Engineer: The target is a cytoplasmic protein from Kocuria, possibly just one domain of it: MDGEQIQDYAASVAAELPSAEKDFPFGDETTVYRVAGKIFILVASPYGRPLVNLKVDPEHSVALRQTVAGIEPGWHMNKKHWISLAGSEQITEDLVTELVHESYELIVESLPRKNRPVEYRFRAD

The starting design is a 90-residue minibinder: MSEEKKLLIKLLKIIEKIDKNKERKSAIKGIEKAQKMLDKANPDNDDIVLYFLIKLDFLKQPFMSEKPDPEEIKKRIKELIKKAKELISQ

How does it sit on the target?

Analyst: All the structures and binding effects here are computed, not measured. The binder docks mainly through helix 3. Its L50, Y51 and I54 gather around target F26, while L53 and D57 meet target H76. Binder D57 also hydrogen-bonds to target W75 and Y47, and the binder's K60, Q61 and M64 lie against that same tyrosine. Salt bridges join binder D47 to target R34, and binder K55 and R76 to target E29.

Engineer: What does D39E with K60I do to binding?

Analyst: It greatly weakens predicted binding. Binder position 39, in helix 2, goes from no steady contact to grazing target H76. In helix 3, K60 rests against target Y47, which isoleucine hardly reaches. Binder D57 also loses its hydrogen bond to target W75, and contacts with target W82 and P46 disappear. The shorter, branched side chain may cover the tyrosine poorly, but the substitutions' effects can't be separated.

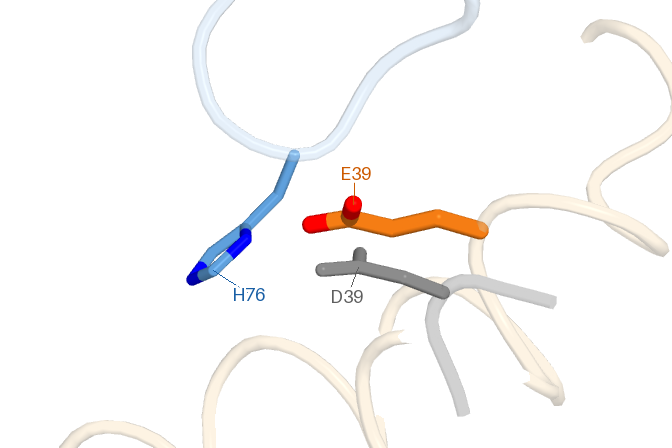
D39E near target H76, with the old side chain gray, the new one orange and target residues blue. Each close-up shows one of several predicted models, with close polar atoms joined by dashes; the text follows the consensus of the predictions, so the two can differ.

Engineer: After L50M and Q61Y, does binding go down?

Analyst: Yes, it is predicted to go down. Methionine at 50 keeps target F26 but trades H76 for I39 and M77. Farther along helix 3, tyrosine at 61 still touches target Y47 but lacks glutamine's hydrogen bond to its backbone. Binder N45 and K60 also lose hold of target W82 and Y47, respectively. The missing bond is a plausible cause, though either substitution could contribute.

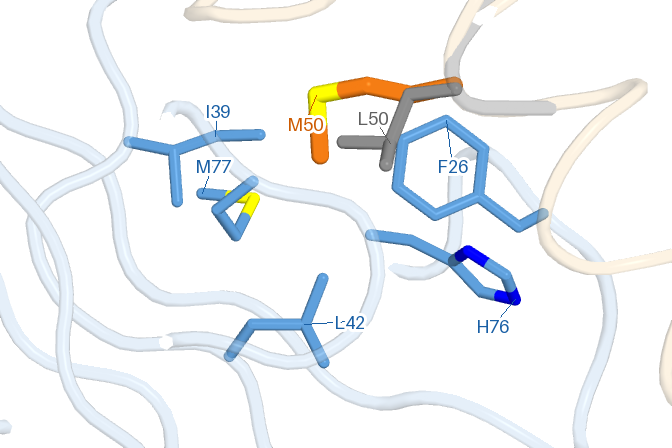
L50M among target F26, I39, L42, H76 and M77.

Engineer: Is the variant with L50S and K60L a poorer binder than the starting design?

Analyst: Yes, a far poorer one in the prediction. It can't be placed reliably on the target, so its contacts are unknown. Small, polar serine would presumably give up leucine's hydrophobic contact with target F26 and H76, and leucine at 60 might suit target Y47 less well than lysine. The starting design remains the best design so far.

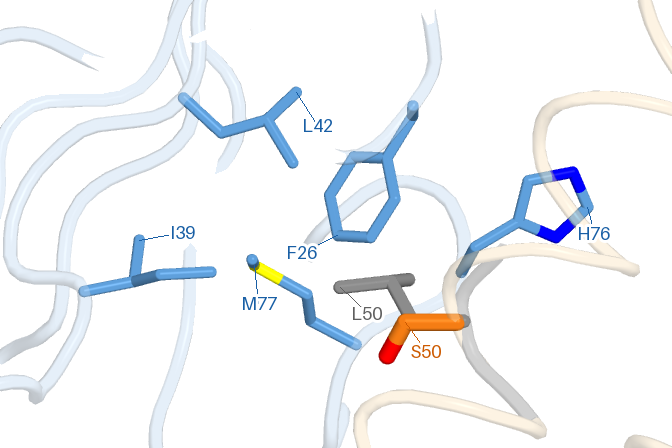
L50S laid onto the earlier design's pose, near target F26, I39, L42, H76 and M77.

Engineer: Would I regret ordering D44G with K55R?

Analyst: No, the pair improves predicted binding, and both substitutions carry forward. Binder loop position 44 only brushes target N78, before and after. In helix 3, arginine keeps lysine's salt bridge to target E29 and its hydrogen bond to the backbone of target F26. The contacts don't explain the gain. Arginine's broad charged group might hold those partners better, or glycine might relax the loop.

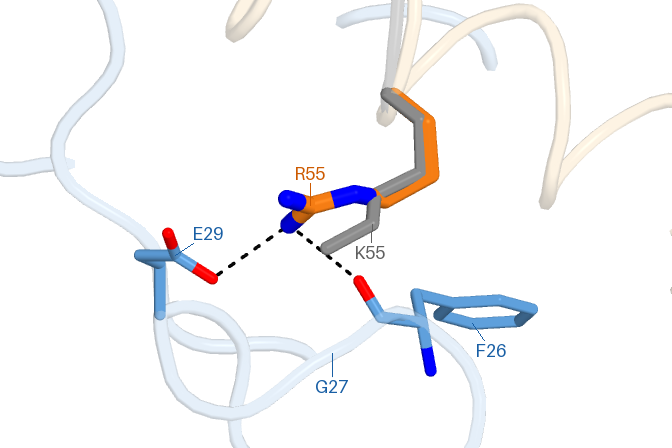
K55R beside target F26, G27 and E29.

Engineer: If I54M were made, would binding suffer?

Analyst: Yes, modelled binding suffers badly. Isoleucine in helix 3 fits against target F26 and W75, and methionine extends that reach to T30, L42 and H76. However, binder D57 stops nestling against target W75 and H76, and binder F58 leaves target P46. The longer side chain may disturb how its neighbors sit, so touching more of the target need not help.

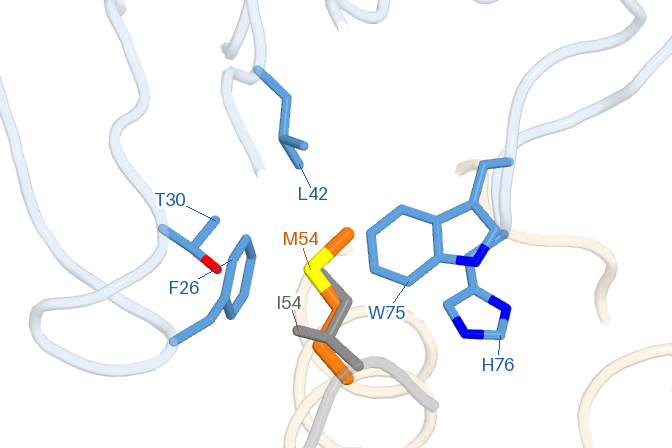
I54M among target F26, T30, L42, W75 and H76.

Engineer: What effect does Q61V have?

Analyst: It weakens predicted binding. Valine still touches target Y47 from helix 3, but its side chain can't hydrogen-bond to that residue's backbone. The variant containing Q61Y loses the same bond. With position 61 changed alone here, there is better reason to think glutamine's polar tip matters.

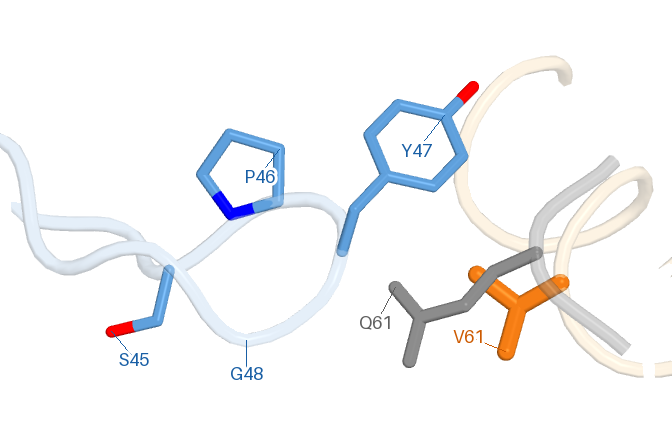
Q61V beside target S45, P46, Y47 and G48.

Engineer: Does binding drop after D47E?

Analyst: No, it is predicted to rise. Glutamate, early in helix 3, keeps the salt bridge to target R34 and adds contact with target F26 and I39, although binder D57 sits less snugly against target H76. The extra methylene probably lets it meet the hydrophobic surface while still pairing its charge. D47E joins D44G and K55R in the best design so far.

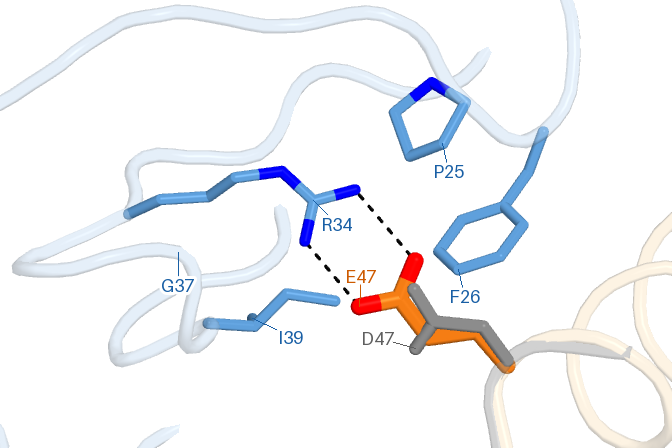
D47E with target P25, F26, R34, G37 and I39.

Engineer: Is the D57S variant a poorer binder than the best design so far?

Analyst: No, it is predicted to be equivalent, and it isn't adopted. Aspartate in helix 3 hydrogen-bonds to target Y47, W75 and H76, whereas serine retains only the bond to H76. The contacts don't explain why that costs so little. Perhaps aspartate's extra bonds only repay the cost of taking its charge out of water.

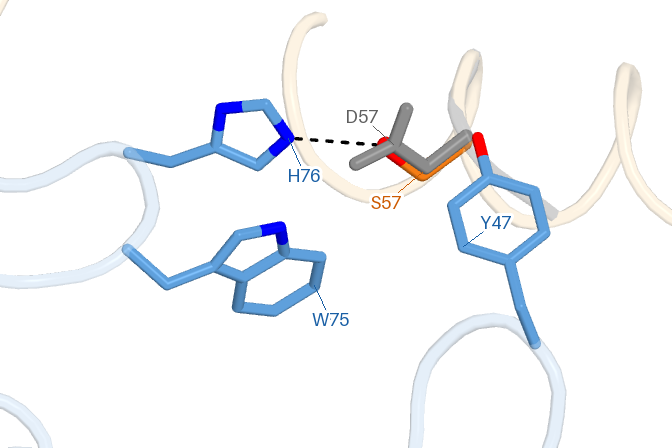
D57S facing target Y47, W75 and H76.

Engineer: Is L50I something I'd regret ordering?

Analyst: Not really; computed binding is about unchanged, and leucine stays. By now leucine touches target F26, H76 and M77, while isoleucine reaches only F26. Binder I54 and D57 gain contact with target H76, which may make up the difference.

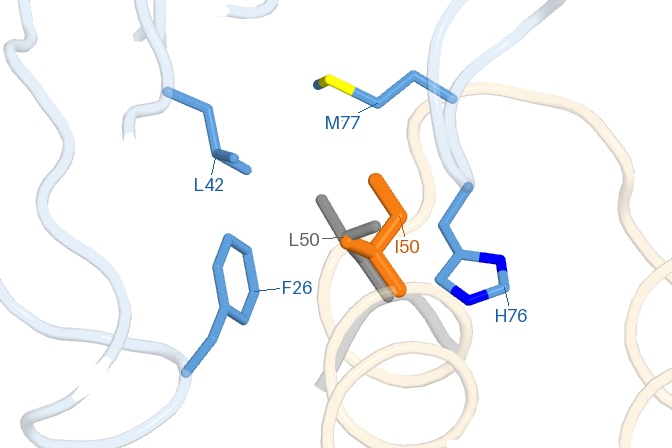
L50I near target F26, L42, H76 and M77.

Engineer: Would binding suffer with E4Q?

Analyst: No, it is expected to hold steady. Binder position 4 lies in helix 1, where neither residue makes lasting contact with the target, so removing the charge probably matters little to the interface. The substitution isn't kept.

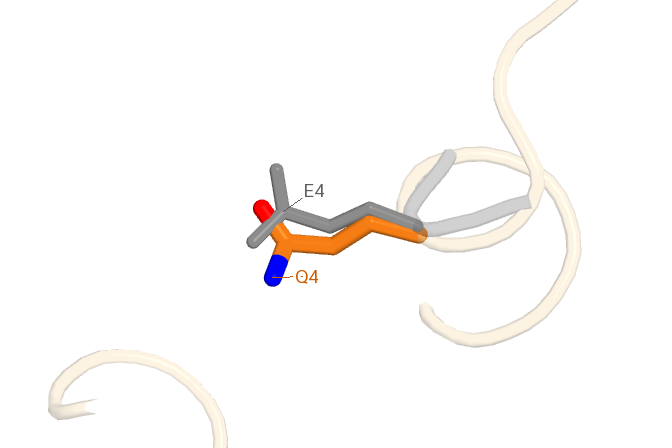
E4Q, with no target residue close enough to draw.

Engineer: What do L50M and L53H do together?

Analyst: They sharply weaken predicted binding. Methionine at 50 keeps target F26 and M77 but loses H76. Binder L53, also in helix 3, leans on target H76 and bonds to it through the backbone; histidine still touches and hydrogen-bonds to it, but that backbone bond is gone. Binder F58 also leaves target P46. The fit around the target histidine may be poorer, though neither substitution can be blamed alone.

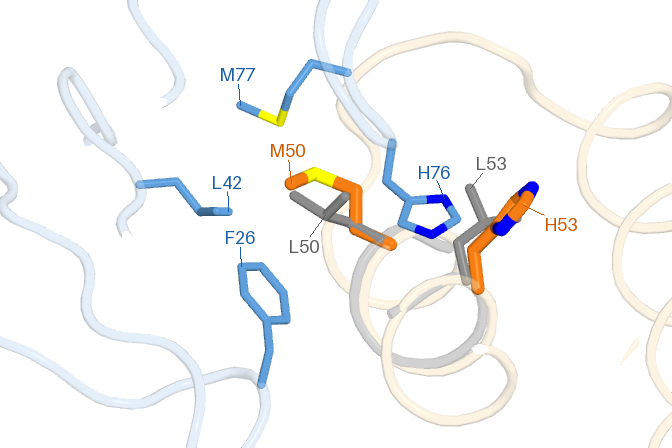
L50M and L53H with target F26, L42, H76 and M77.

Engineer: After N42L, does binding fall?

Analyst: No, it stays level in the prediction. This binder loop position has no steady contact with the target as either asparagine or leucine, so the added hydrophobic surface apparently finds no partner. Asparagine stays.

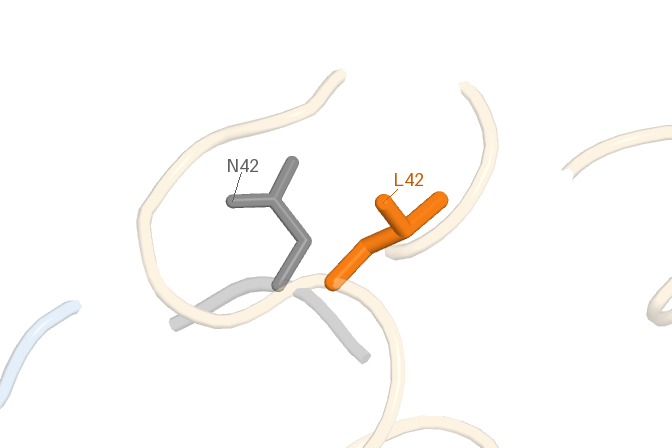
N42L, with no target residue near enough to show.

Engineer: Does the variant with L50E and R76H bind less well than the best design so far?

Analyst: Yes, far less well as modelled, and the binder shifts on the target. Glutamate at 50 leaves target F26, H76 and M77 to hydrogen-bond with W82. In helix 4, histidine loses arginine's salt bridge to target E29. Binder E47 also loses target R34 and I39, while binder L53 and I54 find new contacts. A charge in the hydrophobic patch and the lost bridges could each contribute.

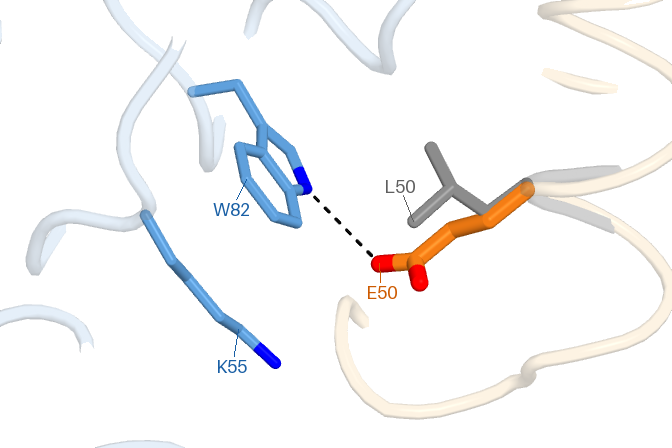
L50E with target K55 and W82, the old binder laid onto the new pose.

Engineer: Would I regret ordering Y51A?

Analyst: Probably; predicted binding gets worse. Alanine still touches target F26 from helix 3, and binder D57 gains contact with target H76. But binder R55 loses both its salt bridge to target E29 and its bond to the backbone of target F26. The tyrosine ring, a helical turn away, may help hold that arginine in place.

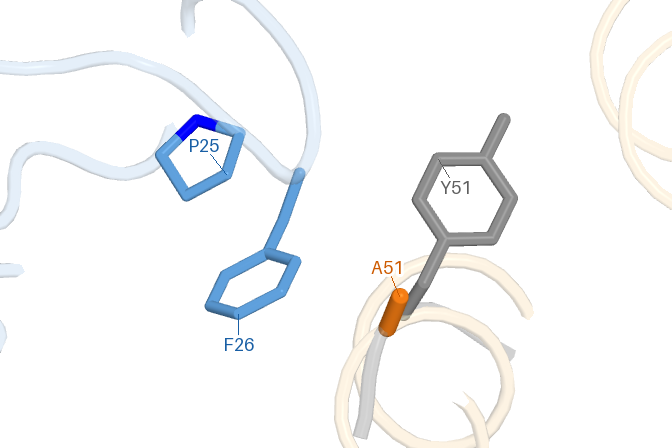
Y51A beside target P25 and F26.

Engineer: If K60R were made, would binding be hurt?

Analyst: No, computed binding holds steady, and lysine stays. Arginine keeps the contact with target Y47 and adds a hydrogen bond to it, but binder M64 loses touch with that tyrosine. The gain and loss may cancel.

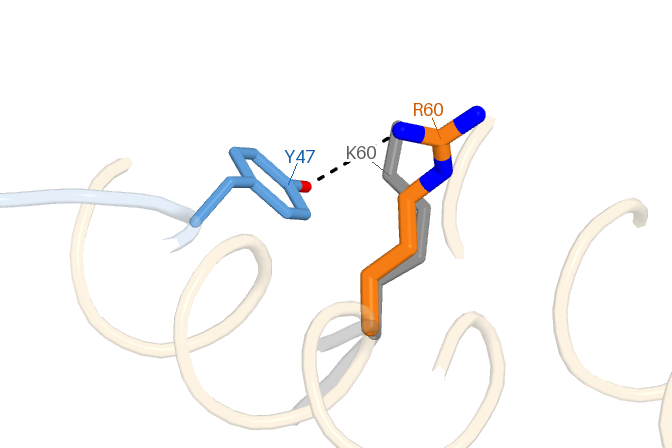
K60R beside target Y47.

Engineer: What does D57E do to binding?

Analyst: Nothing notable is predicted, so aspartate stays. Glutamate still lies against target Y47 and W75 and hydrogen-bonds to Y47 and H76, but the bond to W75 and the backbone bond to Y47 go. Binder L53 loses its backbone bond to target H76, and binder K60 leaves target Y47. Together with D57S, this suggests a position that accepts polar side chains of different lengths.

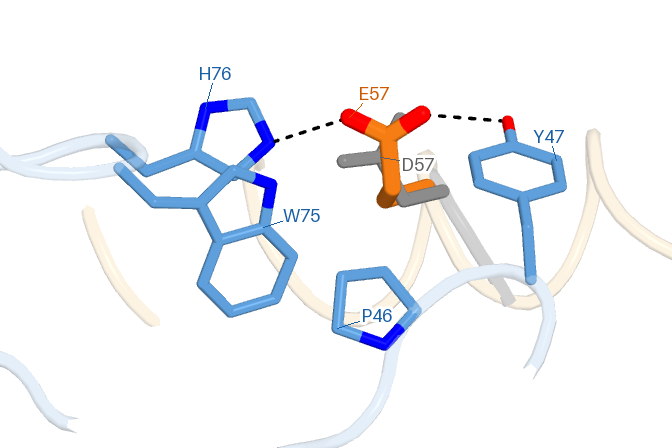
D57E among target P46, Y47, W75 and H76.

Engineer: Does binding go down with Y51P?

Analyst: Yes, predicted binding drops steeply. Proline still touches target F26, but the binder shifts. As with alanine, binder R55 loses its bonds to target F26 and E29, and here binder E47 also leaves target I39. Proline lacks a backbone amide hydrogen, so it may distort helix 3 on top of removing the ring.

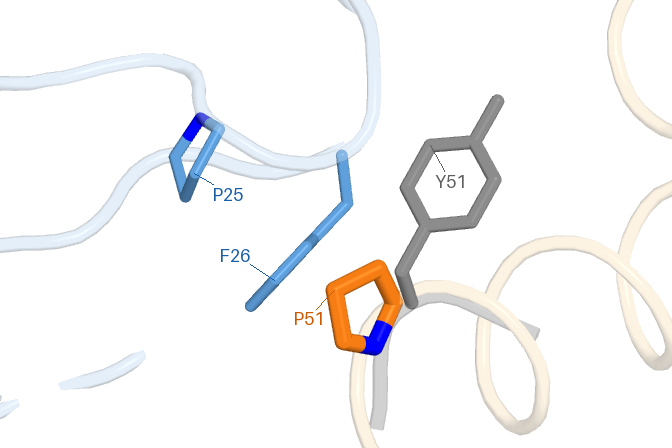
Y51P near target P25 and F26.

Engineer: Which design comes out best overall?

Analyst: The one carrying D44G, D47E and K55R, which has a confidently modelled interface and is predicted to bind far better than the start: MSEEKKLLIKLLKIIEKIDKNKERKSAIKGIEKAQKMLDKANPGNDEIVLYFLIRLDFLKQPFMSEKPDPEEIKKRIKELIKKAKELISQ

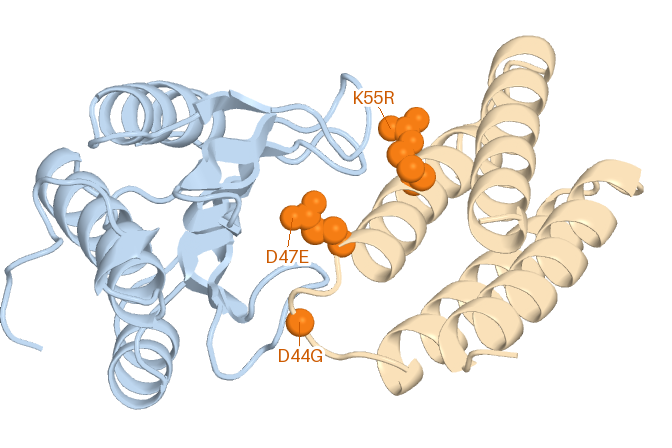
The final complex, with the target pale blue, the binder pale orange and side chains that differ from the start as orange spheres.

Engineer: What does this target want from a binder?

Analyst: The predictions favor a helix that lays well-fitted hydrophobic side chains around target F26: leucine or isoleucine at binder position 50, tyrosine at 51 and isoleucine at 54, with L53 against target H76. Charges flank that patch. Glutamate at binder 47 pairs with target R34 while reaching F26 and I39, and arginines at binder 55 and 76 pair with target E29, though neither arginine's contribution is isolated.

Near target Y47, they favor glutamine at binder 61 to bond to the target's backbone, and a long, basic side chain at 60. Binder position 57 accepts aspartate, serine or glutamate, all of which hydrogen-bond to target H76.

They argue against methionine at binder 54, alanine or proline at 51, and valine at 61. Methionine, serine or glutamate at 50, histidine at 53 or 76, isoleucine or leucine at 60, and tyrosine at 61 are also suspect, but appear only in paired substitutions. Above all, the predictions favor side chains that fit their own site while leaving their neighbors' salt bridges intact.